# Nanobody substitutions against a bacterial dinitrogenase iron-molybdenum cofactor biosynthesis protein

Target, dinitrogenase iron-molybdenum cofactor biosynthesis protein: MKVIVTSEGKNLDSKVDQRFGRAKYFMLVDTDTMEYQVIDNEAVSQGGGAGVKAAQITIDSGAKVLLTGNVGPNAYEVLKSGGMDIIVGVNGTIREAIQKFKSGELKSEGGPNVASHHGLQ

Starting nanobody (numbered sequentially along the chain): QVQLQESGGGLVQPGGSLRLSCAASGSTSNIYIMGWYRQVPGKERELVATINSRGRKHFADSARGRFTISRGNAKNTVYLQMNNLKPEDTAVYYCWSLELGDEPTKTWGQGTQVTVSS

Computed backbone of the complex, before any changes:
């Protein structure tokens, strides 16, 4: 399965970046092989729309699941519309996050910052 | 502004097939995702299938393996091919589009009824 994780660095021992739209990198990881690709987040320096652009990048990567710290409402809307399963509140290293995901410890529950969004259904 | 027009709904027997069409018109250049939601009376709308501008597709579990989604060539038209239809597929099917900008903008069609009944 392909999973994308927001990352502060370029390897599996890097910390999960708590920001989705302005994360330094996206780590596209195959959870079966642990092979990975580092994607630079071109949206990181945008004045506006960074979350929307980051969502477009991650959907276009082919990942089915996003692991990240926080997602804003505009980014969440785009991600859900693209069929992404979103897991927020993820911390620790990329390796730790992927292991927790594989064990079923992490669960998508609609995300912490989207309670006020109707219409995302 | 984008406008969406659905067609192709109707009554079909269990195990049958229907093809839904949705044509987008107006200012369509910023459409990133098009797709289909459905709504059973008394329930919230639920995603069925999407296709993005790069051709990447997503399906709800209930549709996976039975439904396909495609885009028309030069037209901003999407098609939902629904095969092996079941009574639980009975719903109003809404075409839907998402435009990107600093904020996303959603547009909904008026809906088309699909009824699966013997």
């Amino acid at each position: 399965m392909k999973v994308i994780v927001t990352s502060e660095g370029k390897n599996l021992d890097s910390k999960v970046d708590q920001r989705f739209g302005r994360a330094k990198y996206f780590m596209l990881v195959d959870t079966d092989t642990m092979e990975y690709q580092v994607i630079d987040n071109e949206a990181v320096s945008q004045g506006g729309g960074a979350g929307v652009k980051a969502a477009q990048i991650t959907i276009d990567s082919g990942a089915k699941v996003l692991l990240t710290g926080n997602v804003g409402p505009n980014a969440y809307e785009v991600l859900k519309s693209g069929g992404m399963d979103i897991i927020v509140g993820v911390n620790g290293t990329i390796r730790e996050a992927i292991q927790k995901f594989k064990s079923g410890e992490l669960k998508s529950e609609g995300g912490p910052n989207v309670a006020s969004h109707h219409g995302l259904q | 502004q984008v406008q969406l027009q659905e067609s192709g709904g109707g009554l079909v027997q269990p195990g049958g097939s229907l093809r839904l069409s949705c044509a987008a018109s107006g200012s369509t250049s910023n459409i990133y995702i098009m797709g289909w939601y459905r709504q059973v009376p008394g329930k919230e709308r639920e995603l069925v299938a999407t296709i993005n501008s790069r051709g990447r597709k997503h399906f709800a579990d209930s549709a996976r393996g039975r439904f396909t989604i495609s885009r028309g060539n030069a037209k901003n038209t999407v098609y939902l091919q629904m095969n092996n239809l079941k009574p639980e597929d009975t719903a109003v099917y809404y075409c839907w589009s998402l435009e990107l900008g600093d904020e996303p903008t959603k547009t909904w069609g008026q809906g088309t009824q699909v009824t699966v009944s013997s």

All structures here, and the effects of all substitutions, are computed rather than measured.

## CDR3 and the target surface around V78

The first mutant is W96Q, and its predicted classification is affinity-neutral. In the starting design, CDR3 residue W96 rests against target S81, whereas glutamine only grazes it. Binder R56 also picks up contact with target D60, including a hydrogen bond to its backbone. The large ring at 96 appears dispensable. The starting design remains the reference, meaning the best design so far and the parent of the next mutant.

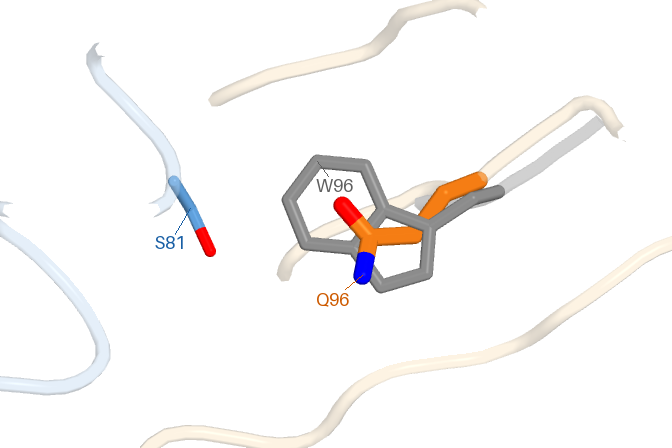
W96Q beside target S81, with the old side chain in gray, the new one in orange and target residues in blue. The close-ups each come from a single predicted structure, whose polar contacts are dashed; the text follows the consensus of the predictions, so the two can differ.

Relative to the reference, P104R is predicted to strongly disfavor complex formation. P104 in CDR3 sits against target V52, N74, E77 and V78, and with arginine there the nanobody has no reliable modelled placement. E77 might look like a partner for a positive charge, but the site also includes the two valines, which probably suit a nonpolar side chain better.

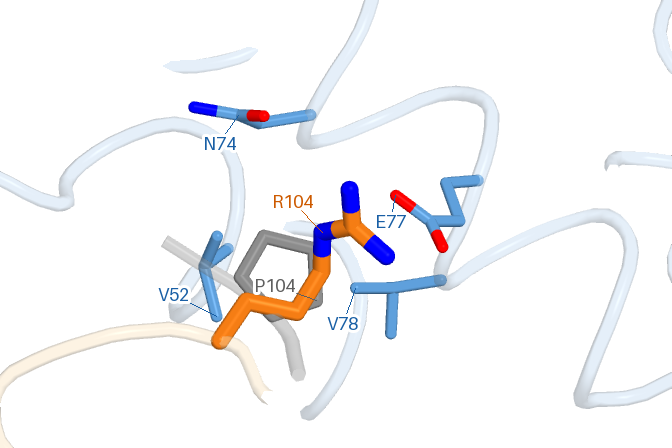
P104R overlaid on the earlier design's pose, with target V52, N74, E77 and V78.

The predicted interaction of the K106R mutant keeps about the strength of the reference. K106 in CDR3 lies against target E77 and forms a salt bridge with it. Arginine retains the bridge and adds a hydrogen bond to target S81, with no clear benefit. Either basic residue seems to serve, and lysine stays.

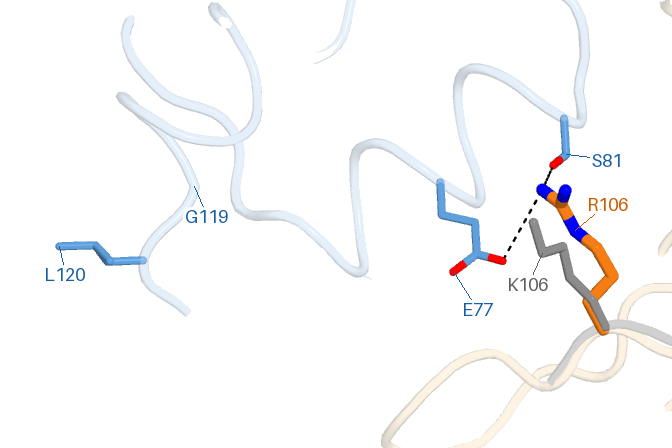
K106R with target E77, S81, G119 and L120.

As a variant of the reference, L98K is expected to be a much weaker binder. L98 in CDR3 makes a hydrophobic contact with target V78, and the lysine mutant yields no trustworthy docked structure. A likely reason is the cost of stripping water from a charged group to place it against a valine.

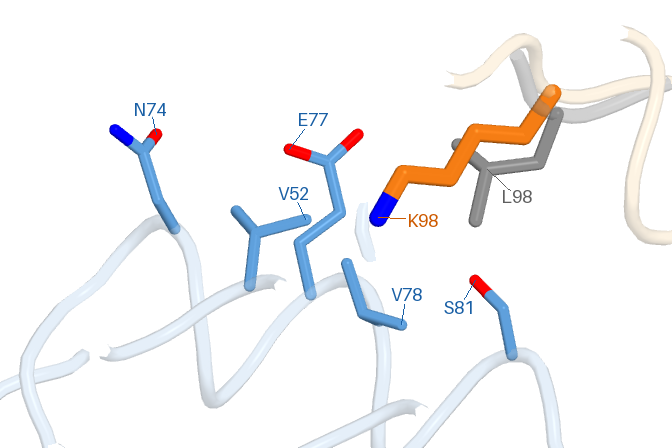
L98K overlaid on the earlier design's pose, with target V78 and nearby V52, N74, E77 and S81.

## CDR1 and CDR3 across the target helices

In the Y32Q/P104S double mutant, predicted recognition of the target is far poorer. Y32 in CDR1 lies across target Q56, I59 and D60 and hydrogen-bonds to D60, while P104 covers the patch around target V52 and V78. The mutant's placement is too uncertain to read new contacts from. Both substitutions exchange a ring for a more polar side chain, so lost packing is plausible, but the blame cannot be assigned to either.

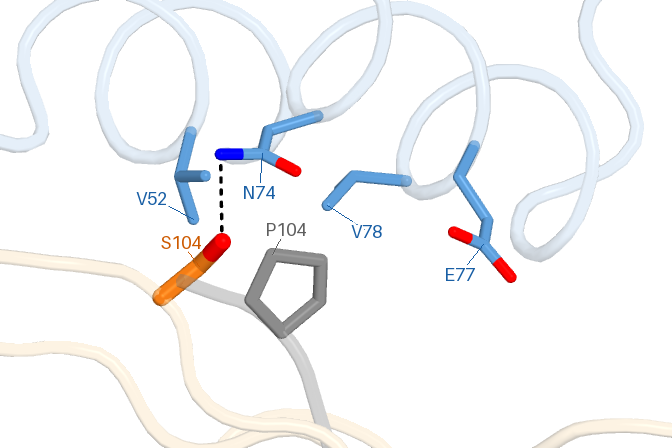
The P104S substitution with target V52, N74, E77 and V78.

Modelled binding under Y32K/G101M is severely impaired. G101 in CDR3 only brushes target V52 in the reference, and again the mutant has no dependable pose. Lysine could in principle pair with target D60, but it lacks tyrosine's flat packing surface. Methionine might also crowd the loop or restrict a backbone shape that glycine allows. The two effects cannot be separated here.

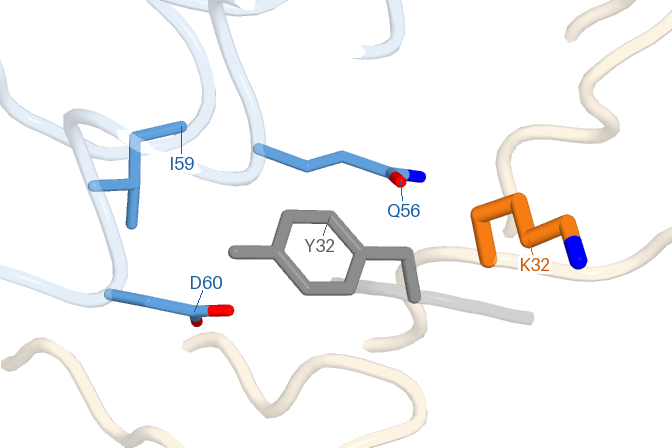
The Y32K substitution with target Q56, I59 and D60.

## CDR2 beside target I59

For N52T, the predicted classification is affinity-enhancing. Binder N52 in CDR2 makes only marginal contact with target I59 and D60, and threonine merely skims I59. The more notable change is nearby, where binder R56 now packs against I59. The β-branched threonine may help arrange the loop, which would make this an indirect effect. N52T becomes the reference.

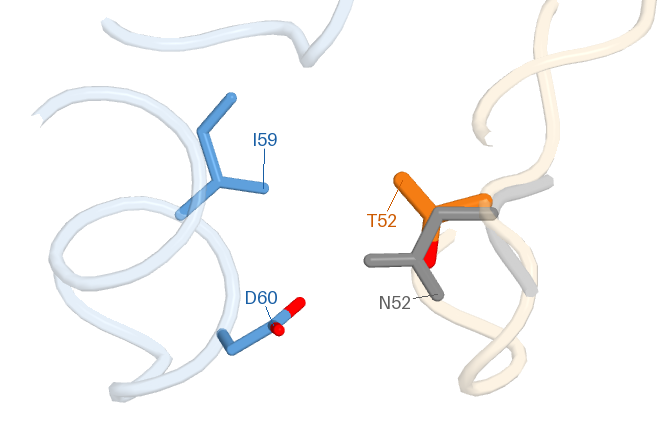
N52T with target I59 and D60.

## CDR3 and CDR1 around target V52 and Q56

Compared with this new reference, L100M is predicted to disfavor complex formation. L100 in CDR3 touches target V52, Q56 and V78, and methionine keeps V52 and Q56 but lets go of V78. Binder P104 also shifts, gaining V52 while losing N74 and V78. Both side chains are hydrophobic, so the difference is probably shape: branched leucine seems to span the two valines better than a flexible, unbranched chain. Leucine stays.

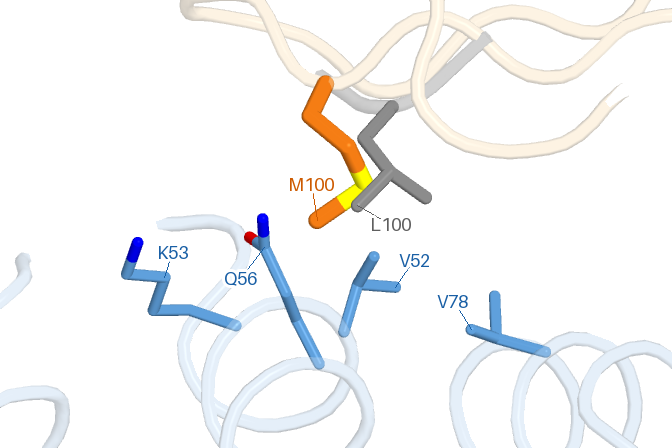
L100M with target V52, K53, Q56 and V78.

The computed interaction of Y32N/L100F loses a great deal of strength against the reference. F100 reaches the same target residues as leucine: V52, Q56 and V78. N32, however, barely reaches Q56 and gives up tyrosine's packing on I59 and D60, along with the hydrogen bond to D60. Binder R56 also loses its hydrogen bond to the backbone of target A63. The contacts point toward position 32, although without single mutants F100 cannot be cleared.

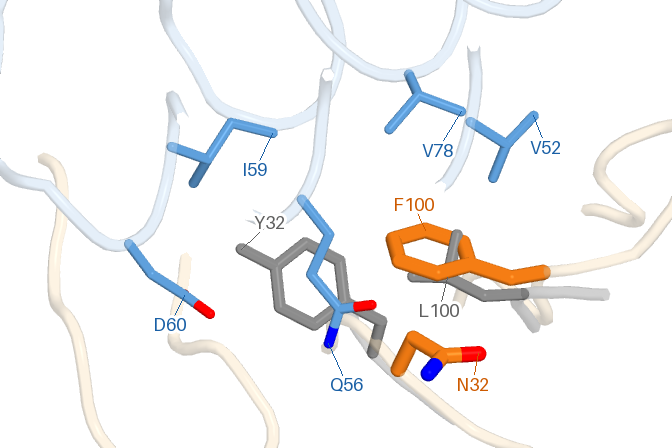
L100F and Y32N with target V52, Q56, I59, D60 and V78.

The S53K/P104L mutant is predicted to be a stronger binder than the reference. Position 53 in CDR2 has no consistent target contact as either serine or lysine. In the current reference, P104 touches only target N74 and V78, while leucine covers V52, N74, E77 and V78. Binder Y32 also gains contact with V78. Fuller nonpolar coverage by L104 is a reasonable explanation and fits the poor showing of the arginine and serine mutants, but a contribution from K53 cannot be excluded. Both substitutions are carried forward.

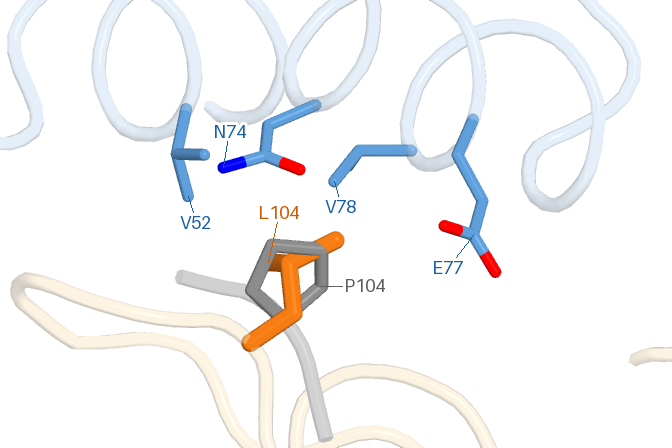
The P104L substitution with target V52, N74, E77 and V78.

## CDR2 at target D60 and the adjoining loops

In the R54K mutant, modelled recognition of the target is intact, at about the reference level. R54 in CDR2 leans on target D60, and lysine keeps that contact while forming a salt bridge. The bridge brings no evident gain, perhaps because water competes well for both charges.

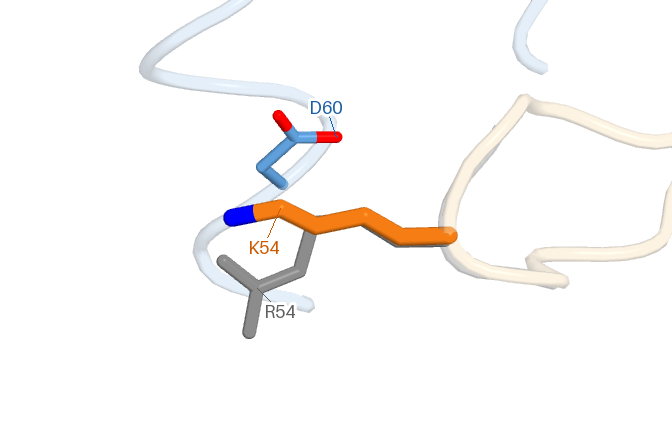
R54K with target D60.

Predicted binding under R54Q is preserved. Glutamine rests against target D60 as arginine does, but carries no charge. Taken with the lysine mutant, this suggests that a fairly long polar side chain is enough at 54 and that the positive charge is optional. R54 is retained.

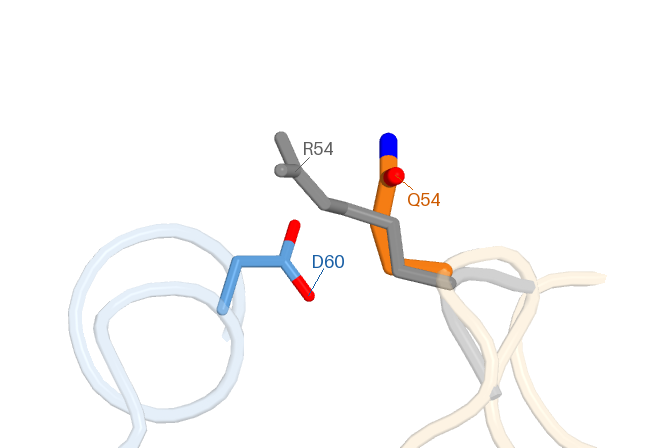
R54Q with target D60.

For R56W, the predicted classification is strongly affinity-reducing. In the reference, R56 in CDR2 packs against target I59 and hydrogen-bonds to the backbone of I59, A63, G82 and G83. Tryptophan loses this whole network and lies against target G62 instead, while binder Y32 loses contact with I59. Arginine's long chain ends in a group that can donate hydrogen bonds to several backbone carbonyls at once, which a bulky indole is poorly equipped to imitate.

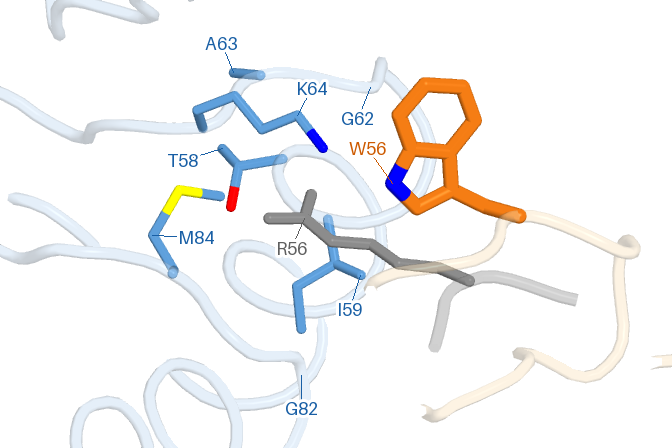
R56W with target I59, G62, A63, G82 and neighboring residues.

## CDR3 and CDR1 near target S81

Relative to the reference, W96F is predicted to favor complex formation. Phenylalanine only grazes target S81, where tryptophan packs against it, and binder R56 loses its hydrogen bond to the backbone of target G83. These contacts do not explain the gain. Glutamine also draws away from S81 yet is neutral in the starting background, so simply making room is not a sufficient explanation either. W96F becomes the reference.

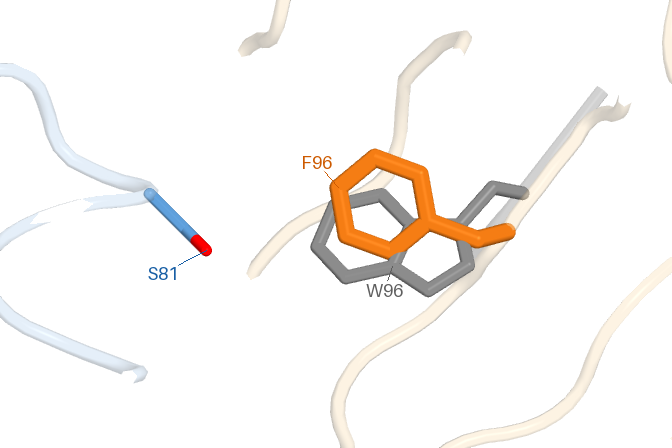
W96F with target S81.

The modelled interaction of Y32R/I33L is much weaker than that of the reference. In CDR1, L33 keeps isoleucine's contact with target S81. R32 retains only Q56, losing tyrosine's contacts with target I59, D60 and V78 and its hydrogen bond to D60.

CDR2 rearranges as well. Binder T52 gains a hydrogen bond to target D60, and R56 trades its backbone bonds to I59, A63 and G82 for packing and a backbone bond at G62. Loss of the tyrosine is the likelier cause, and it may disturb the neighboring loop, though I33L is not tested alone.

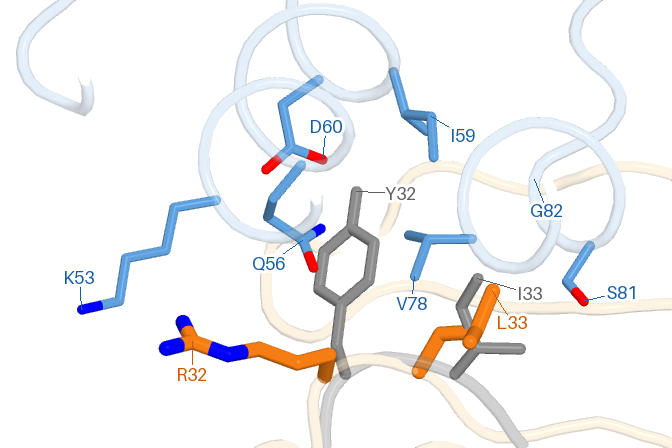
Y32R and I33L with target Q56, I59, D60, V78, S81 and neighboring residues.

## CDR2 and the target backbone at A63 and G82

As a variant of the reference, R56H is expected to be a weaker binder. Arginine packs on target I59 and bonds to the backbone of I59, A63 and G82, whereas histidine makes only glancing contact with I59, K64 and G82. Histidine can donate hydrogen bonds, but it probably lacks the reach and geometry for this site. As with tryptophan, the network disappears, and arginine stays.

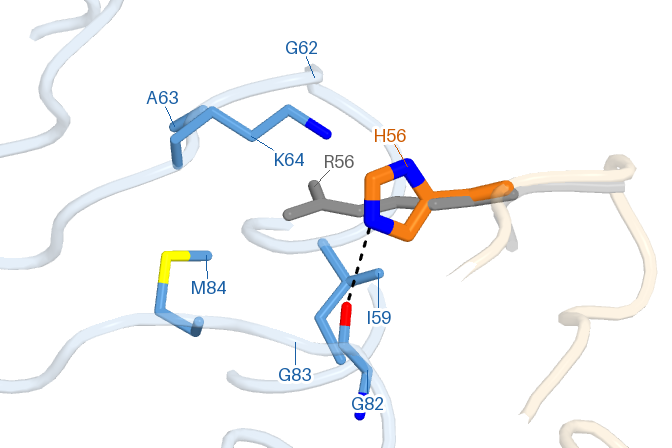
R56H with target I59, A63, K64, G82 and neighboring residues.

## What this target wants from a binder

The best design overall carries N52T, S53K, W96F and P104L. It is predicted to bind far better than the starting nanobody, and its interface is modelled with confidence.

Final nanobody: QVQLQESGGGLVQPGGSLRLSCAASGSTSNIYIMGWYRQVPGKERELVATITKRGRKHFADSARGRFTISRGNAKNTVYLQMNNLKPEDTAVYYCFSLELGDELTKTWGQGTQVTVSS

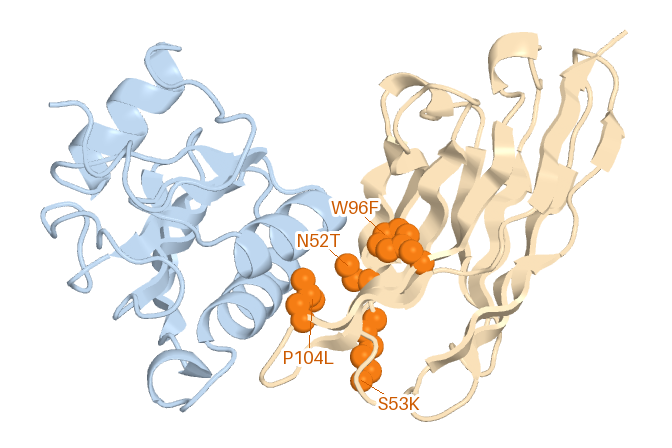
The whole final complex, with the target in pale blue, the binder in pale orange and the side chains that differ from the start as orange spheres.

The predictions favor nonpolar CDR3 side chains over target V52 and V78, supplied here by leucines at binder positions 98, 100 and 104. They disfavor lysine at 98 and arginine at 104. Shape appears to matter too, since methionine at 100 fares worse than leucine.

They also favor keeping binder Y32, whose ring lies across target Q56, I59, D60 and V78 and whose hydroxyl is suited to bonding with D60. Every mutant lacking it fares far worse, although each carries a second substitution. The case for binder R56 is more direct: it bonds to the target backbone at I59, A63 and G82, and neither tryptophan nor histidine replaces it.

The charge pairs are more forgiving. Binder position 106 accepts lysine or arginine opposite target E77, and position 54 accepts arginine, lysine or glutamine beside target D60. Threonine at 52 and phenylalanine at 96 are favored despite little direct contact. Overall, the predictions favor close nonpolar packing and an intact arginine-to-backbone network over extra salt bridges, and they argue against putting charge on the valine patch.